Reshaping a nanobody against a FadR family regulator

The surface this nanobody covers is largely helical, with exposed arginines beside a patch of aliphatic and aromatic side chains. It belongs to a FadR family transcriptional regulator from Alphaproteobacteria. Every structure and binding effect here is computed, not measured.

Target sequence: MIPDQQDELLKTRTPLETEGEDPQLVATRGANSITSRLKRAIESGVYSDGDQLPPERQLAVAFGTARSTIRKALDQLELKGLVVRRVGSGTFVSYQGPVQDTMSDVTDLISPLQLIEARIAIEPSMARLAALHASARDLDAIESILLRIEATNGDQDLFTKLDSELHLAIARCSRNPLLYRLYQHINTVRNHAQWEQMKQIILVKEKIDIYNQQHRAIFEALKMRDHATAADLIARHLETARQDLVGADSI

Starting nanobody: EVQLVESGGGLVQAGGFLRLSCELRGSILSLNNMAWFRQAPGKEREFVAGMDDETLYAEFVKGRFTISRDNAKSTVYLQMSSLKPEDTAIYFCARIRGDVVLPLAESYDYWGRGTQVTVSS

Here is the predicted structure of the unmutated complex.
């Protein structure tokens, strides 16, 4: 009787009066659970590097738990390197989002062309999501970076650095922490020495001007919430970069 | 642009029920984490319930409220039952920009205008 009833339609998915763990209670009461929530908050940008966390008393009230439980959770965050305690001053977030050390062996294996192909695979979707999810503050941040890129006046190193920040800011606006983390890894690869030689060939004033025009068009599509255009424009921008890489490599 | 529109508030007798709705506009609901807060006159805004990949309830809820969502309608619900006069407040929907719900109002970047719930004795 038992197997046939369970197979039929899951209509009586009453597993054996499940005495299973209540995820809500686990999530709200134990020091490990609170550590996990605060860790996710730090890693997803609810608290940024340098931010002061609320005092232990306030956290205890908010989570409905003892101050000793909060202190234990903060100790765990400090052990993981996510916060720093300063006696008499409080607890401060220490999180740069560096997965750079775990990507170092991939960096040596990736050519500049393979990097741009990976970017073409993911960045148009990130731009689509950014058009959907970015706040007005997010768009102001993107424009601030864009204005700085446009002011680089031929400085190839500064242009490259700010370009990396622009694309990372777009990834952040997707509001998907996995995509943001993936793009941080991509930026680690972009700093490889092979890029330095190719960069000098590609980033002449005329190309910088073209890339800046493309950046501005992408931003305007994001501002207008035109997710299809934002995705298309970033794909075309990356294709321009790919073609420039192919041309530079042939020299 | 993200907008949160609450509805479903009103006047109800003690022991009654209400269902609050919060429509998320300008974003995809399944990519957002949402919470309900409430504020009684003269009091601070307090967490009621939130939803990420799990659900989180304030202690005072004691099983009386249920948060849920319908992604097709881009709407988060708060089903309220066994209502008490102490539940009288303006109920706000909020979105957190991270991937986890926190019971801290300062962690939320978008707020609805609120819907009034009044429970008479």
């Amino acid at each position: 009787m038992i197997p046939d009833q369970q197979d039929e339609l899951l209509k009586t998915r009453t597993p054996l009066e499940t005495e299973g763990e209540d995820p809500q209670l686990v999530a709200t009461r134990g020091a490990n659970s609170i550590t996990s929530r605060l860790k996710r908050a730090i890693e997803s940008g609810v608290y940024s590097d340098g931010d002061q966390l609320p005092p232990e008393r306030q956290l205890a009230v908010a989570f409905g738990t003892a101050r000793s439980t909060i202190r234990k959770a903060l100790d765990q965050l400090e052990l993981k390197g996510l916060v720093v305690r300063r006696v008499g001053s409080g607890t401060f977030v220490s999180y740069q989002g560096p997965v750079q050390d775990t990507m170092s062996d991939v960096t040596d294996l990736i050519s500049p062309l393979q990097l741009i192909e990976a970017r073409i695979a993911i960045e148009p979707s990130m731009a689509r999501l950014a058009a959907l999810h970015a706040s007005a503050r997010d768009l102001d941040a993107i424009e601030s970076i864009l204005l700085r890129i446009e002011a680089t006046n031929g400085d190839q190193d500064l242009f490259t650095k700010l370009d990396s920040e622009l694309h990372l800011a777009i990834a952040r606006c997707s509001r998907n922490p996995l995509l943001y983390r993936l793009y941080q890894h991509i930026n680690t690869v972009r700093n490889h020495a092979q890029w330095e030689q190719m960069k000098q060939i590609i980033l002449v004033k005329e190309k910088i001007d073209i890339y800046n025009q493309q950046h501005r068009a992408i931003f305007e599509a994001l501002k207008m919430r035109d997710h299809a255009t934002a995705a298309d424009l970033i794909a075309r921008h990356l294709e321009t970069a790919r073609q420039d890489l192919v041309g530079a490599d042939s020299i | 642009e993200v907008q949160l529109v609450e509805s479903g508030g009103g006047l109800v007798q003690a022991g009654g029920f209400l269902r609050l709705s919060c429509e998320l506009r300008g974003s995809i609901l399944s990519l957002n984490n949402m919470a309900w807060f409430r504020q009684a006159p003269g009091k601070e805004r307090e967490f009621v319930a939130g939803m990420d990949d799990e659900t989180l309830y304030a202690e005072f809820v004691k099983g009386r409220f249920t948060i849920s969502r319908d992604n097709a309608k881009s709407t988060v619900y708060l089903q309220m039952s066994s209502l008490k006069p102490e539940d009288t407040a303006i109920y706000f929907c909020a979105r957190i920009r991270g991937d986890v719900v926190l019971p801290l109002a300062e962690s939320y970047d978008y707020w609805g205008r609120g819907t009034q719930v009044t429970v008479s004795s």

At the start, the binder's CDR2 loop pairs Asp52, Asp53 and Glu54 with the target's Arg37 and Arg40, while CDR3 reaches across target Ala41, Val46, Tyr47, Ala62 and Phe63. All mutations are in the binder, and each trial builds on and is compared with the best design so far.

The first trial is p.Pro103Tyr/p.Tyr110His. In CDR3, Pro103 rests on target Ala62 and Phe63, while Tyr110 has no steady partner. The variant is predicted to be strongly affinity-lowering. No reliable pose emerges. Tyrosine may fit poorly where compact proline sat, but either mutation could be responsible.

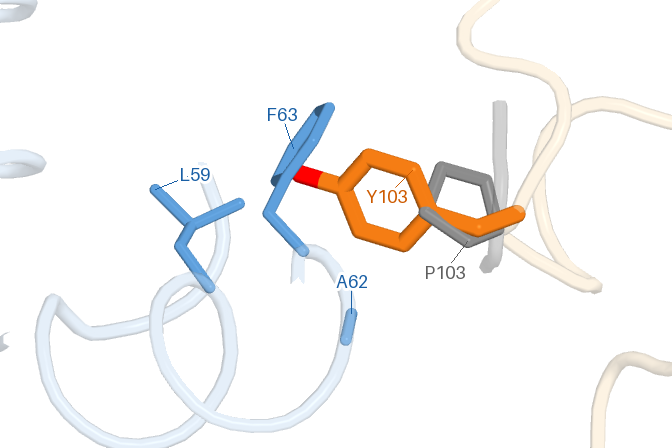
The p.Pro103Tyr site, with the old side chain gray, the new one orange, and target Leu59, Ala62 and Phe63 blue. Here and below, any dashes link polar atoms that lie close in one sampled model; the discussion ignores those that don't recur across predictions.

Next, p.Ile96Thr changes a CDR3 residue that leans on target Val46. The computed effect is favorable for binding, and the mutation is kept. Thr96 makes no lasting contact, but the pose shifts: binder Leu104 reaches target Pro54 and binder Glu106 hydrogen-bonds to target Tyr47, while binder Asp99 loosens from target Ser44. The benefit is probably indirect.

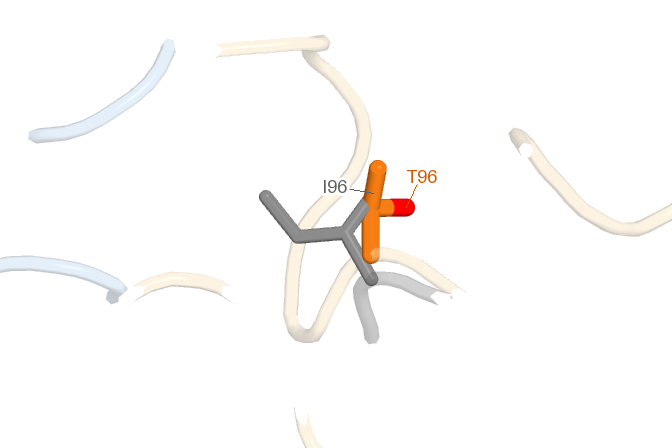
A close-up of p.Ile96Thr.

In p.Glu54Asp/p.Leu102Asn, Glu54 starts out salt-bridged to target Arg37, and Leu102 lies against target Arg37 and Ala41. In terms of predicted binding, this is a large step backward. The binder cannot be placed with confidence. A shorter acid may reach less well, and a polar amide may suit leucine's niche poorly.

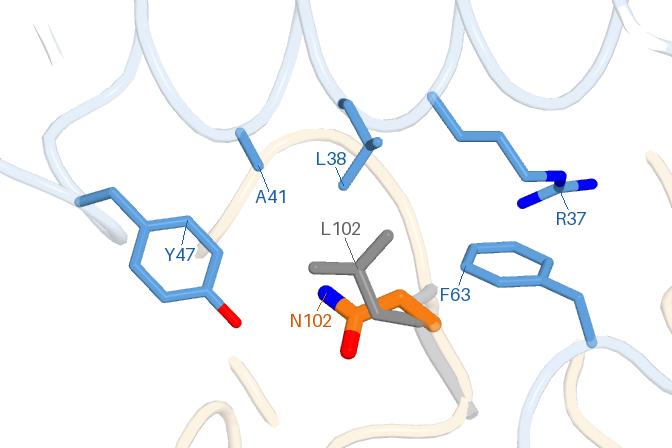
The p.Leu102Asn site with target Arg37, Ala41, Tyr47 and Phe63.

The pair p.Leu31Gln/p.Asp52Glu alters Leu31, a CDR1 residue with no regular contact, and Asp52, which pairs with target Arg37. Here the call is that predicted binding is about flat, so neither is kept. Glu52 bridges target Arg37 and Arg40, but binder Asp53 loses its bridge to Arg40, perhaps an even trade.

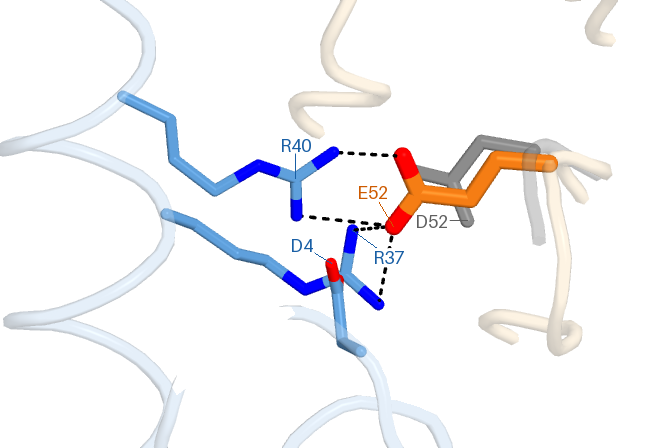
The p.Asp52Glu site with target Asp4, Arg37 and Arg40.

With p.Asn32Tyr/p.Leu104Ile, the changes fall on CDR1's unengaged Asn32 and on Leu104, which sits on target Pro54, Leu59 and Ala62. Binding is expected to decrease. Tyr32 finds target Arg175, but Ile104 only grazes its patch, and binder Glu106 lets go of target Tyr47. Branching nearer the backbone may spoil the fit at 104.

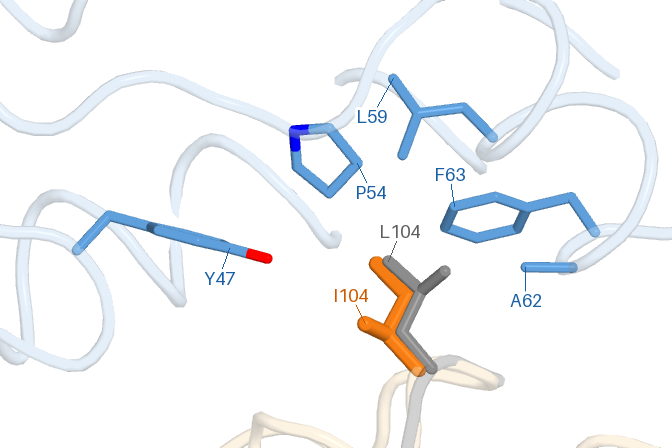
The p.Leu104Ile site with target Tyr47, Pro54, Leu59, Ala62 and Phe63.

The trial p.Gly26Pro/p.Ser107Pro replaces CDR1's Gly26, which has no steady contact, and CDR3's Ser107, which brushes target Val46. The variant is modelled as affinity-enhancing, and both mutations carry forward. Pro107 lightly touches target Val46 and Tyr47, and binder Leu102 settles against Tyr47, though some packing elsewhere is lost. Proline restricts the backbone, so stiffening of either loop may explain the gain.

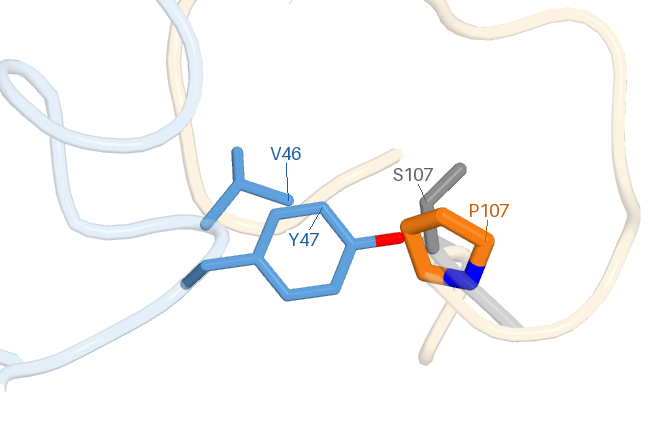
The p.Ser107Pro site with target Val46 and Tyr47.

On its own, p.Tyr110Phe removes the hydroxyl from a residue without a stable partner. The predicted effect is roughly neutral for binding, so tyrosine stays. Phe110 meets target Ala134, Ser135 and Arg175, but binder Arg97 moves near target Arg137, and repulsion may offset the new packing.

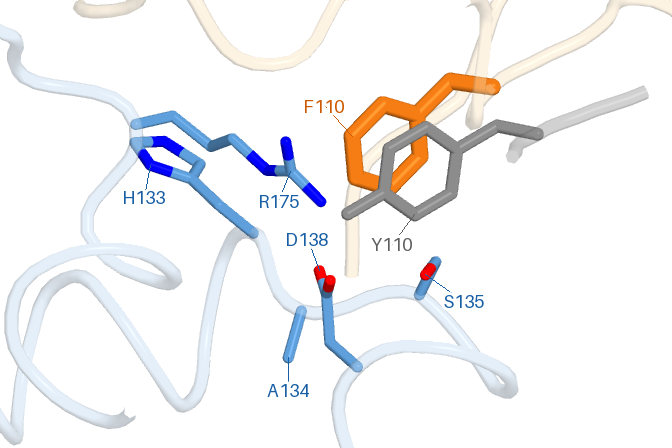
The p.Tyr110Phe site with target Ala134, Ser135 and Arg175.

In p.Asp52Tyr/p.Leu102Phe, aromatic rings replace Asp52, by now bridging target Arg37 and Arg40, and Leu102, which touches target Arg37 and Tyr47. For modelled binding, this is a long step back from the best design so far. No dependable pose is found. Lost charge pairing, crowding at 102, or both could be the cause.

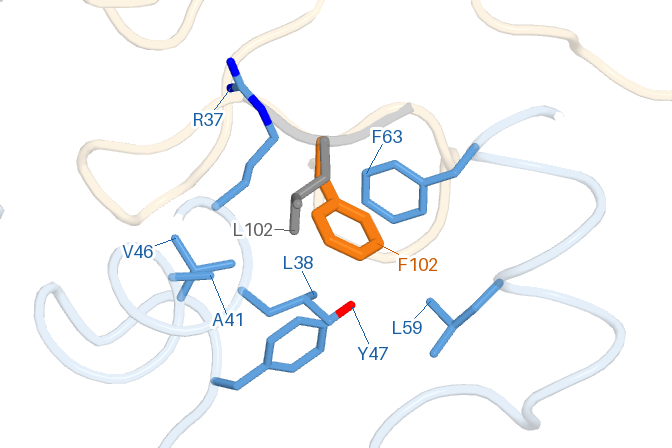
The p.Leu102Phe site with target Arg37, Leu38, Ala41, Tyr47 and Phe63.

Then comes p.Thr55Ile/p.Val100Leu. CDR2's Thr55 holds no steady contact, while Val100 rests on target Arg40 and Ala41. The computed call is that binding is down. Leu100 keeps those partners and adds target Arg37, while Arg40 switches its salt bridge from binder Asp52 to Asp99. These contacts do not clearly explain the loss.

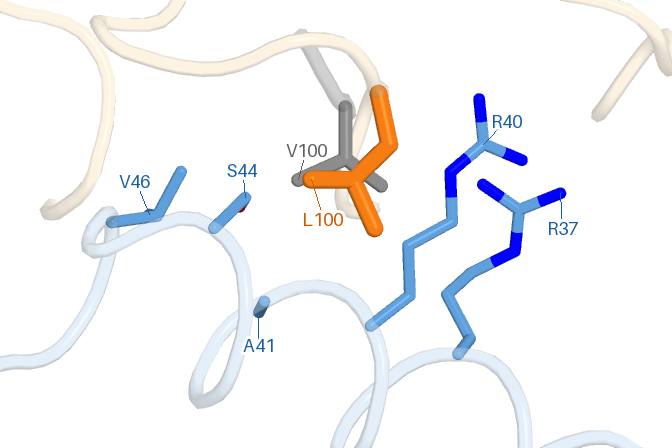
The p.Val100Leu site with target Arg37, Arg40 and Ala41.

The pair p.Leu29Phe/p.Glu106Lys changes CDR1's unengaged Leu29 and reverses the charge of Glu106, the hydrogen-bond partner of target Tyr47. Binding is expected to fall. Neither new side chain holds on to the target, and binder Leu104 leaves target Pro54. Losing the hydrogen bond plausibly unsettles this stretch of CDR3.

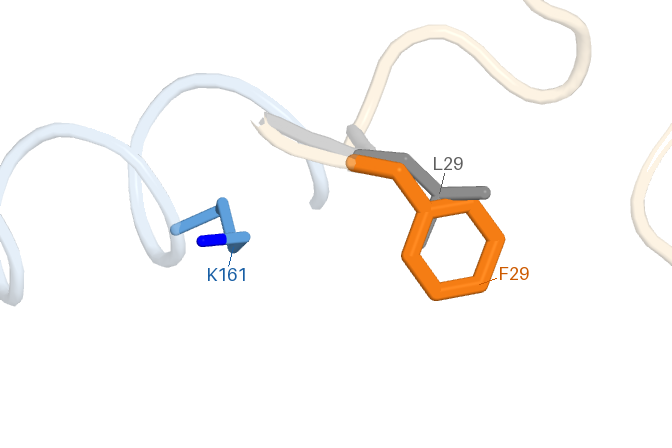
The p.Leu29Phe site with target Lys161.

The mutation p.Asp99Glu lengthens a CDR3 acid that skims target Arg40 and Ser44. It is predicted to be roughly affinity-preserving and is not adopted. Glu99 only brushes Ser44, suggesting that the extra reach buys little.

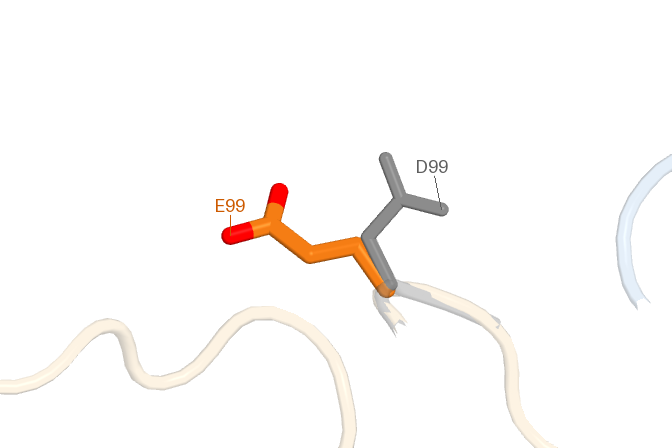
A close-up of p.Asp99Glu.

In p.Asp52Arg/p.Tyr110Phe, the acid facing target Arg37 and Arg40 turns basic, and unengaged Tyr110 again loses its hydroxyl. The modelled effect is highly unfavorable for binding. No convincing pose results. Since p.Tyr110Phe alone is about neutral, the likely cause is Arg52 replacing attraction with repulsion.

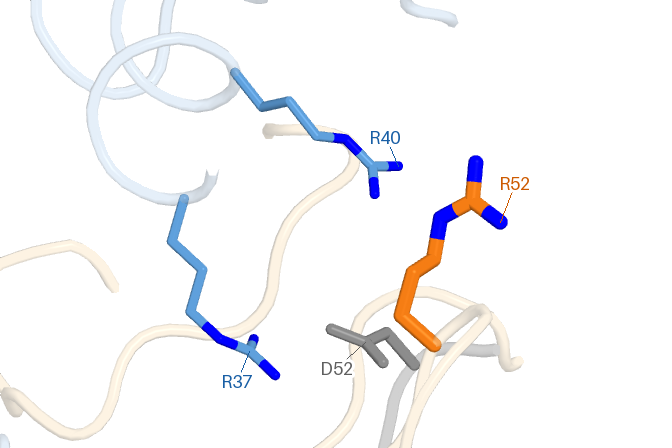
The p.Asp52Arg site with target Arg37 and Arg40.

The trial p.Ile28Trp/p.Asp109Thr changes a residue in CDR1 and another in CDR3, neither in steady contact. In predicted binding, it is an improvement, and both are kept. Trp28 lies against target Ser111 and Pro112, while Thr109 stays unengaged. In the shifted pose, target Asp108 gains packing from binder Leu29 and a salt bridge from binder Arg95, and binder Arg97 hydrogen-bonds to the backbone of target Gly45. The broad indole may extend the interface, though removing the acid at 109 could also help.

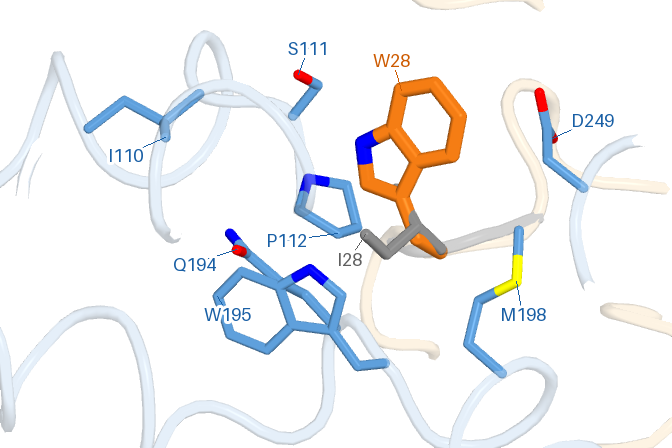
The p.Ile28Trp site with target Ile110, Ser111, Pro112, Gln194 and Trp195.

With p.Arg95Leu/p.Tyr110Phe, the changes fall on Arg95, the CDR3 partner of target Asp108, and on the still unengaged Tyr110. Binding is expected to weaken. Phe110 touches target His133, but Leu95 has no partner, binder Leu29 loses Asp108, and binder Trp28 loses target Ser111. The salt bridge probably helps hold CDR1 against the target.

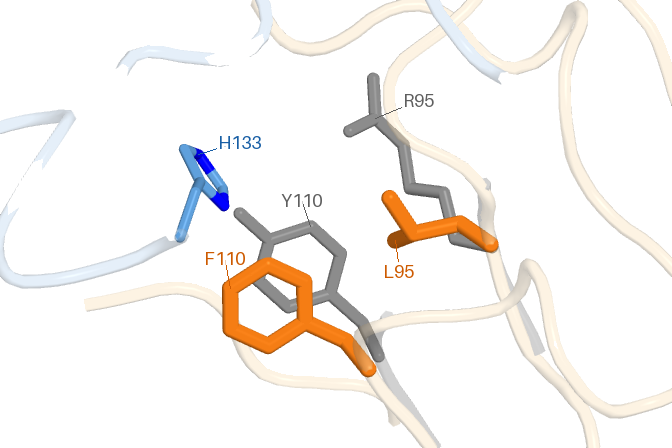
The p.Arg95Leu/p.Tyr110Phe sites with target His133.

The best design overall is p.Gly26Pro/p.Ile28Trp/p.Ile96Thr/p.Ser107Pro/p.Asp109Thr. It is predicted to bind far better than the start, with a confidently modelled interface.

Final nanobody: EVQLVESGGGLVQAGGFLRLSCELRPSWLSLNNMAWFRQAPGKEREFVAGMDDETLYAEFVKGRFTISRDNAKSTVYLQMSSLKPEDTAIYFCARTRGDVVLPLAEPYTYWGRGTQVTVSS

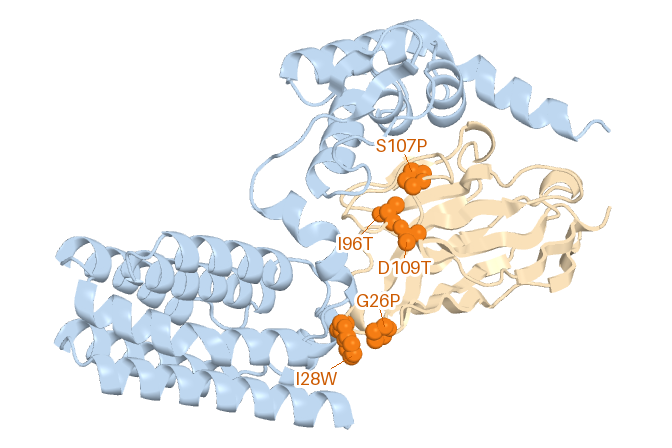
The final complex, with the target pale blue, the binder pale orange, and side chains that differ from the start as orange spheres.

Against this target, the predictions favor acids at binder positions 52 and 54, facing target Arg37, with either aspartate or glutamate tolerated at 52. They favor modest nonpolar side chains in CDR3: Val100 on target Arg40 and Ala41, Leu102 on Arg37 and Tyr47, Pro103 on Ala62 and Phe63, and Leu104 on Pro54 and Ala62. Around that core, they favor binder Glu106 for target Tyr47, binder Arg95 for target Asp108, and a large aromatic at 28 for target Ser111 and Pro112. The binder's Thr96 and added prolines seem to help indirectly. The predictions argue against a positive charge at 52, losing the polar partners at 95 or 106, and bulkier, more polar or differently branched residues in the nonpolar core, although these warnings all come from paired mutations.